Biochemist: The target is a PepSY domain-containing protein from the Rhizobium/Agrobacterium group. Its sequence is: MFKTALAGALTLAALSSLALSSPALADDDNAACTKEPKAKWMTTEAISAKAVAAGYKDVKKVKVEGTCYEVYAKTAKNERAEVVMNPMTGDVVKVETSE

The binder is a nanobody, which starts as: QVQLVESGGGLVQAGGSLRLSCAASGSFFSDNKMGWYRQAPGKERELVAAISRGGSTTYADSVKGRFTISRDNAKNTVYLQMNSLKPEDTAVYYCNFSETYYKGGTEEVDFYWGKGTPVTVSS

Folding the sequences together gives this model.
Amino acid sequence: MFKTALAGALTLAALSSLALSSPALADDDNAACTKEPKAKWMTTEAISAKAVAAGYKDVKKVKVEGTCYEVYAKTAKNERAEVVMNPMTGDVVKVETSE
Amino acid sequence: QVQLVESGGGLVQAGGSLRLSCAASGSFFSDNKMGWYRQAPGKERELVAAISRGGSTTYADSVKGRFTISRDNAKNTVYLQMNSLKPEDTAVYYCNFSETYYKGGTEEVDFYWGKGTPVTVSS
Repeated sequence: MFKTALAGALTLAALSSLALSSPALADDDNAACTKEPKAKWMTTEAISAKAVAAGYKDVKKVKVEGTCYEVYAKTAKNERAEVVMNPMTGDVVKVETSE
Repeated sequence: QVQLVESGGGLVQAGGSLRLSCAASGSFFSDNKMGWYRQAPGKERELVAAISRGGSTTYADSVKGRFTISRDNAKNTVYLQMNSLKPEDTAVYYCNFSETYYKGGTEEVDFYWGKGTPVTVSS
């Protein structure tokens, strides 16, 4: 019959890109990036340096968003990027780009 | 918006001195820092020195005792006095201005960067 439709949905279960999420973390949940208090977070200067090391440029803003830093920068292609980063590790958790 | 104008770079012999200046213009929040970063070819940009509006300073270990950062709050100008220069100090030096403010209860930090001023220390 239409094996392709179900196979497509099952390959979208390859949304195991959920593997990008820390267990039990979502962007708007209590511990989206960290459970550590803000006093223990790396500085905004340090997180911006981590963003540059990850290949982003022109960091213009760092915003505290829940338990995360949101870093506003450019991709190498000069696209605007909102880079969500773990303030304890500097790991990139999520990236949204726009022209 | 904040604009930065850098000056004072150039070519100097090892053991010499340079003074960098960077003037910030525009509208500012009072919680701000100014500083200098540098980037040598093929290396990551690194902090050299930073100074808060209140005068608190931070220096990279590699420049302590040789470089002095200062600022004139009335002019919103930061200075880097670089003494006893070494070839290893050769880099493009970038002025940085950052400011912290709250918008809708959320902390935000804006970063502004100068275009960079090259410093070459010949041996």

Where do they meet?

Structural biologist: Numbering each chain sequentially, the binder's CDR3 pairs with a lysine-rich target strand, K60 to V64, beside the target's helical residues K38, T44 and E45. Every structure is computed, and every effect reflects a model's rating of the interface rather than a measurement. Each trial is compared with the parent, the best design so far.

Biochemist: Trial 1 changes the binder's K to R at position 33, V to Q at 109 and F to E at 111. What happens?

Structural biologist: K33 forms a salt bridge with target E45, V109 rests on target T44, and F111 lies against target T44, E45 and V59 through V62. Predicted affinity falls. No reliable pose emerges, but a charge may suit the ring's snug site poorly.

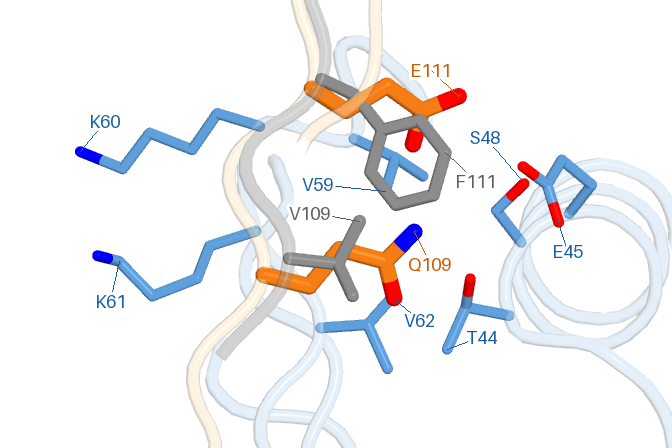
F to E at position 111 and V to Q at 109, overlaid on the parent's pose near target T44 and V62, with old side chains gray, new ones orange and target residues blue. In every panel, a dashed line is a polar contact in that particular model; the text goes by what most predictions agree on, which may be fewer bonds.

Biochemist: And E to S at position 108?

Structural biologist: E108 pairs with the charge of target K61 and leans on K63. The result is a predicted loss. The pose is uncertain; serine is probably too short to cover those lysines.

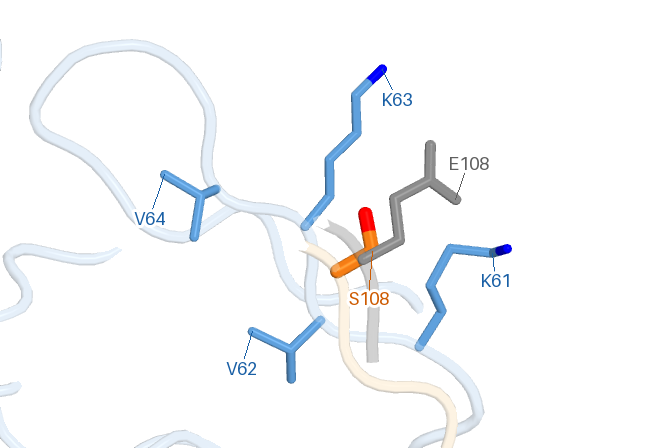
E to S at position 108, overlaid on the parent's pose beside target K61 and K63.

Biochemist: What about T to P at position 106?

Structural biologist: T106 rests against target K63. Proline is predicted to destabilize the complex. There is no dependable pose, though its rigid backbone might disturb the neighboring strand pairing.

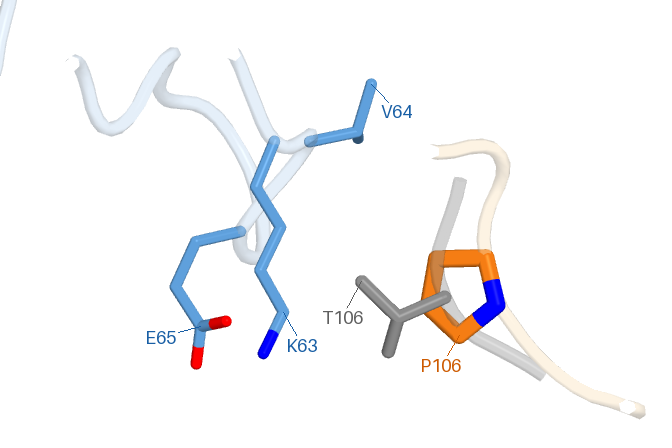
T to P at position 106, near target K63 and V64.

Biochemist: Take S to T at position 98, T to A at 106 and F to G at 111.

Structural biologist: S98 grazes target E45, T106 meets target K63, and F111 sits between helix and strand. The predicted loss is large, and the placement unresolved. Removing the ring is a plausible cause, though not isolated here.

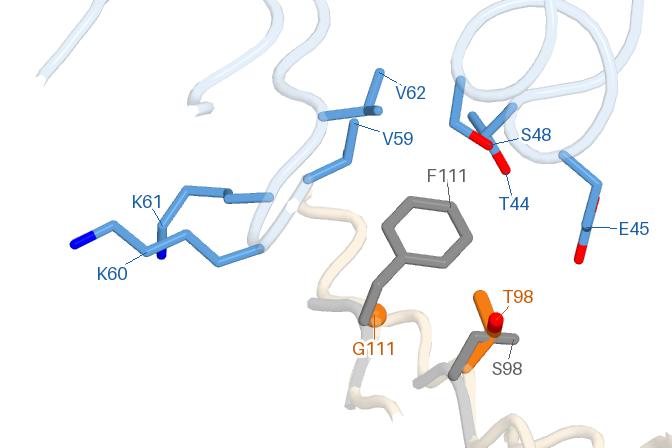
F to G at position 111 and S to T at 98, overlaid on the parent's pose near target T44, E45 and V62.

Biochemist: How about K to R at position 33, Y to W at 101 and D to E at 110?

Structural biologist: K33 pairs with target E45, while target K61 has a hydrogen bond with Y101 and a salt bridge with D110. Predicted affinity falls sharply. No trustworthy pose results; since the charges are preserved, added size may be the trouble.

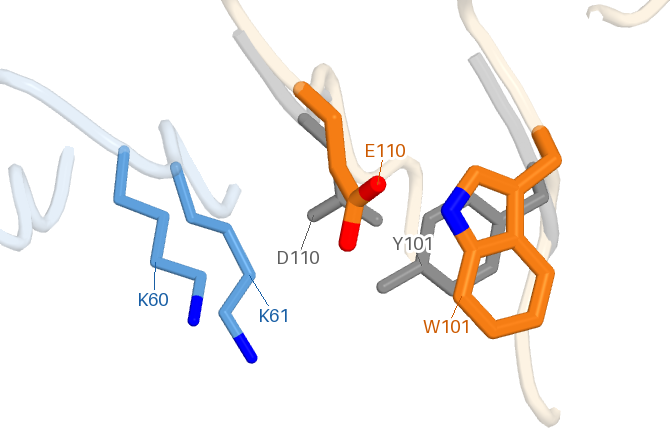
D to E at position 110 and Y to W at 101, near target K60 and K61.

Biochemist: And D to I at position 110 alone?

Structural biologist: D110 has that salt bridge with target K61. This replacement brings a predicted loss. Its contacts are uncertain, but isoleucine cannot offset the lysine's charge, which may matter.

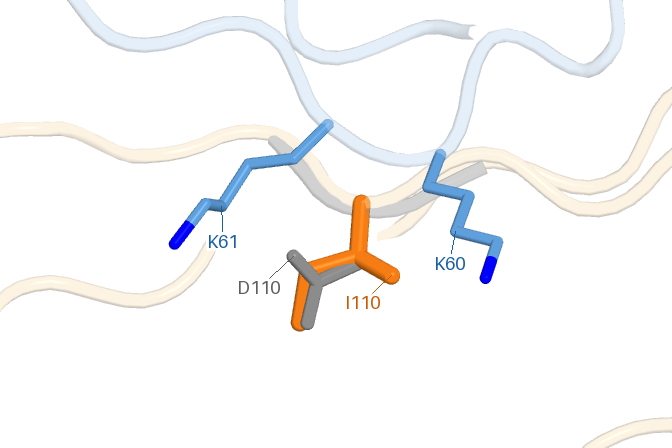
D to I at position 110, near target K60 and K61.

Biochemist: What of E to D at position 107, E to D at 108, V to E at 109 and D to Q at 110?

Structural biologist: E107 forms a salt bridge with target K38, as E108 and D110 do with K61. The backbones of E107 and V109 bond to target V64 and V62. Predicted affinity falls, with no settled pose. Shortening and shifting the acids may spoil their fit along the strand.

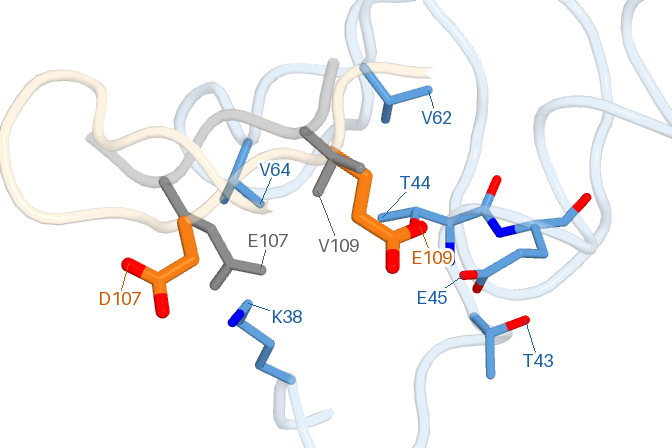
V to E at position 109 and E to D at 107, overlaid on the parent's pose near target K38, T44 and V64.

Biochemist: What does D to Y at position 110 do?

Structural biologist: Again, the aspartate's partner is target K61. Tyrosine is predicted to destabilize the complex. It cannot be placed reliably, but as with isoleucine, the missing charge could be responsible.

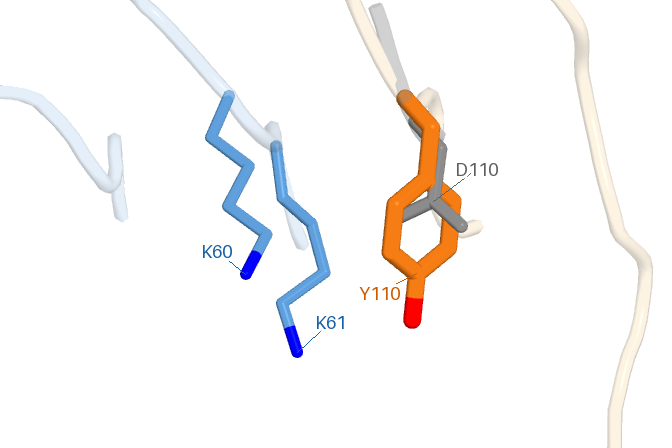
D to Y at position 110, near target K60 and K61.

Biochemist: And S to D at position 98, E to Q at 108 and F to W at 111?

Structural biologist: S98 brushes target E45, E108 contacts target K61 and K63, and F111 nestles beside target T44. Together they give a predicted loss. The geometry is unclear; repulsion from E45 and crowding by tryptophan are both possible.

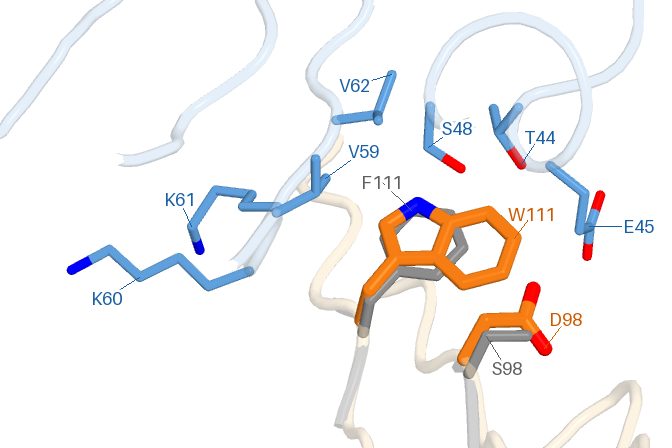
F to W at position 111 and S to D at 98, overlaid on the parent's pose near target T44, E45 and V62.

Biochemist: Consider Y to F at position 101, T to R at 106 and D to S at 110.

Structural biologist: Y101 and D110 hold target K61, and T106 touches K63. Predicted affinity falls steeply. Lacking a firm pose, I can only suspect that removing polar partners and adding positive charge suits these lysines badly.

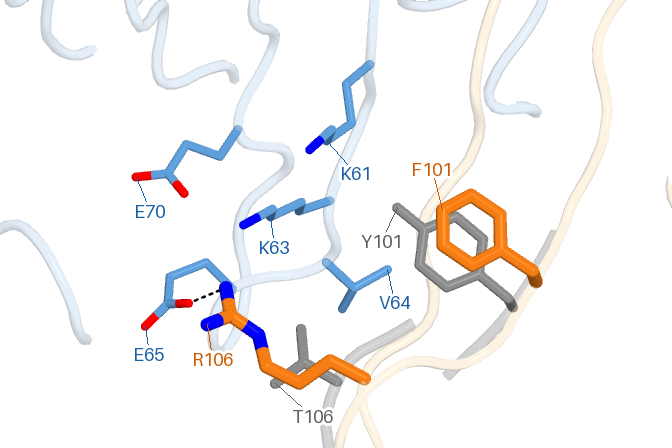
T to R at position 106 and Y to F at 101, near target K61, K63 and E65.

Biochemist: What about E to W at position 108?

Structural biologist: E108 bridges to target K61 and lies along K63. Predicted affinity rises, making this the parent. W108 lies against target K61, K63 and Y72, and binder S98 gains a hydrogen bond to target E45. Binder Y101 and D110 lose their bonds to K61, and F111 its packing against target K60. A broad ring covering the lysines' hydrocarbon stems and the tyrosine apparently outweighs those losses.

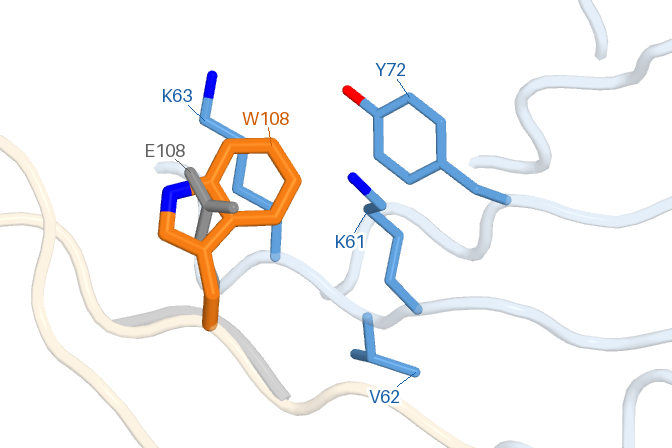
E to W at position 108, near target K61, K63 and Y72.

Biochemist: And N to D at position 96, Y to F at 101 and D to G at 110?

Structural biologist: Their contacts are faint: N96 with target E45, Y101 with K61, and D110 with K60 and K61. There is a large predicted loss, without a credible pose. An acid near E45 or a loop loosened by glycine might contribute.

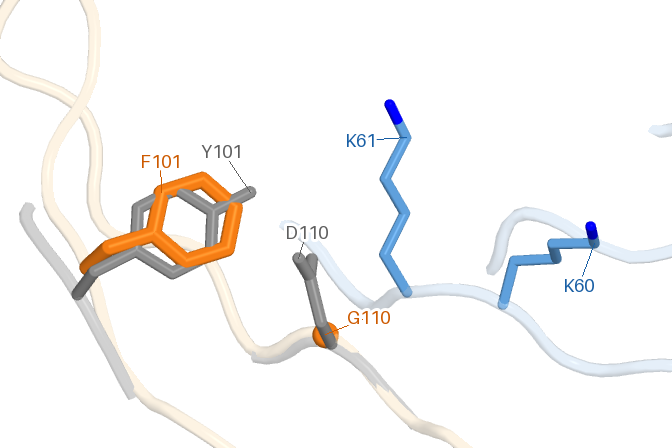
D to G at position 110 and Y to F at 101, near target K60 and K61.

Biochemist: How does F to Y at position 111 fare?

Structural biologist: F111 contacts target T44, E45, K61 and V62, and shares a backbone hydrogen bond with K60. Predicted affinity falls sharply. The new arrangement is uncertain, but the site probably has no room or partner for a hydroxyl.

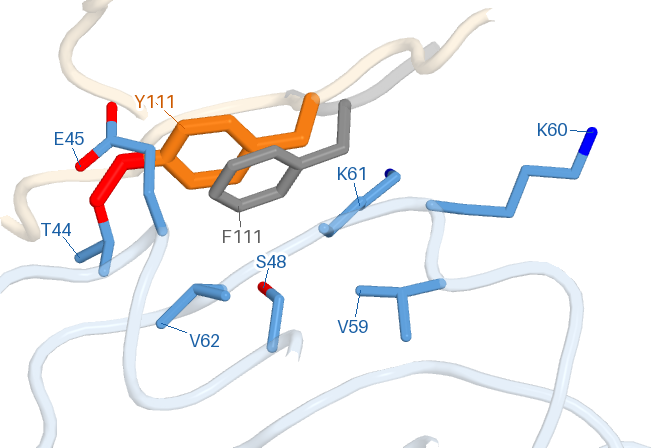
F to Y at position 111, near target T44, E45 and V62.

Biochemist: And N to K at position 96?

Structural biologist: N96 only skims target E45. Lysine gives a predicted gain and is kept. It too only skims E45. Binder F111 regains packing against target K60, while binder Y37, S98 and F111 lose contacts with E45. Charge attraction may help, but the contacts don't explain the result.

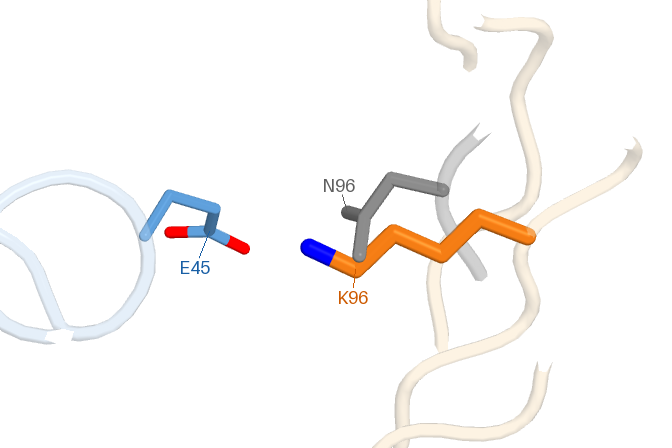
N to K at position 96, near target E45.

Biochemist: Take K to R at position 33, T to E at 58, E to Q at 107 and V to T at 109.

Structural biologist: K33 and E107 form salt bridges with target E45 and K38, V109 rests on target T44, and T58 has no lasting contact. The set is predicted to stabilize the complex and carries forward. R33 keeps its bridge, Q107 hydrogen-bonds to K38, and T109 adds a hydrogen bond to T44, with backbone pairing intact. Target E45 gains a salt bridge from K96 and a hydrogen bond from S98, and F111 reaches target S48. The richer polar network may be why, though no single replacement can take credit.

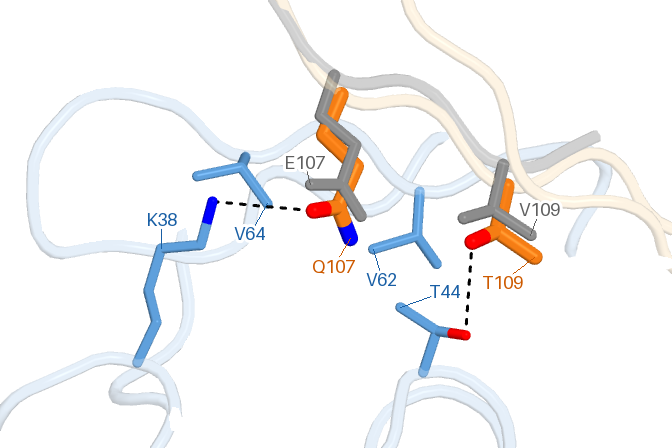
E to Q at position 107 and V to T at 109, near target K38, T44, V62 and V64.

Biochemist: What of F to I at position 28, S to N at 30 and E to Q at 99?

Structural biologist: None touches the target consistently. Predicted affinity rises, and all three join the parent. The new residues make no steady contact either, but binder R33 now lies against target E45, and T106 hydrogen-bonds to the backbone of target V64. The effect is presumably indirect.

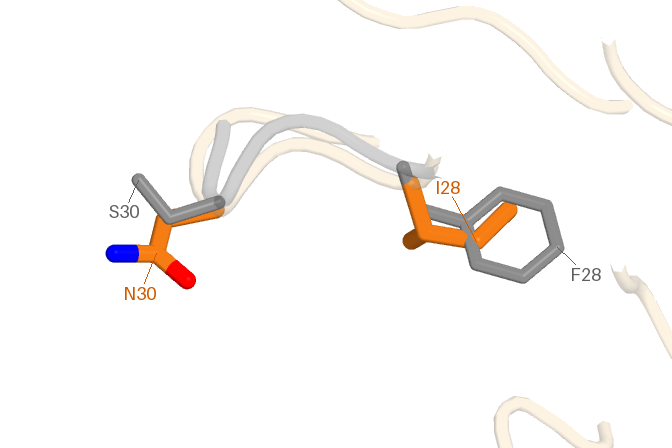
F to I at position 28 and S to N at 30, with no target residue close enough to draw.

Biochemist: And R to N at position 33, S to N at 98, Y to W at 102 and W to F at 108?

Structural biologist: R33 and S98 contact target E45, Y102 grazes target K38, and W108 covers target K61, K63 and Y72. The outcome is a predicted loss, so the parent stays. Both asparagines hydrogen-bond to E45, W102 has no stable contact, and F108 misses Y72. Binder Y101 and D110 recover their bonds to K61, but K96 loses its salt bridge and T106 its hydrogen bond. The smaller ring may be part of the cause.

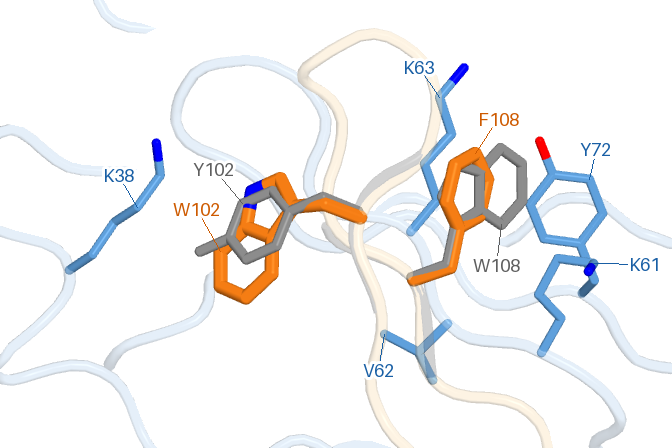
W to F at position 108 and Y to W at 102, with target K38, K61, K63 and Y72.

Biochemist: Which design comes out best?

Structural biologist: The one from trial 16, with a confidently modelled interface and a large predicted gain over the start: QVQLVESGGGLVQAGGSLRLSCAASGSIFNDNRMGWYRQAPGKERELVAAISRGGSTEYADSVKGRFTISRDNAKNTVYLQMNSLKPEDTAVYYCKFSQTYYKGGTQWTDFYWGKGTPVTVSS

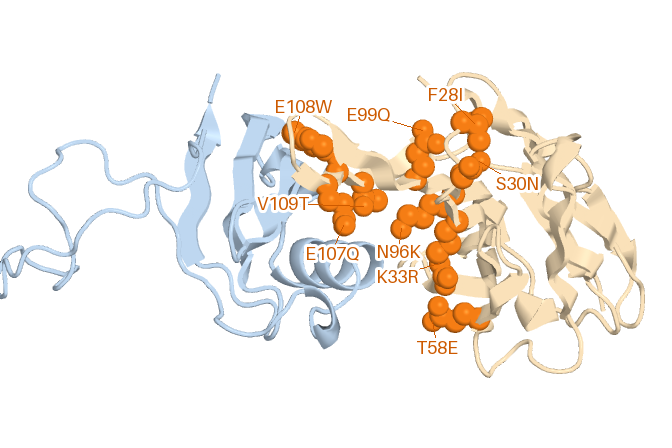
The final complex, with the target pale blue, the binder pale orange and side chains that differ from the start as orange spheres.

Biochemist: So what does this target want from a binder?

Structural biologist: The predictions favor a CDR3 whose backbone at 107, 109 and 111 pairs with target V64, V62 and K60. They favor phenylalanine at 111 between helix and strand, and tryptophan at 108 across target K61, K63 and Y72. Around these sit polar partners, mostly tested in groups: Q107 for target K38, T109 for target T44, and R33, K96 and S98 around target E45.

They disfavor tyrosine at binder position 111, serine at 108, proline at 106, and isoleucine or tyrosine at 110. Every trial replacing F111 or D110 brings a predicted loss, so the predictions favor keeping both.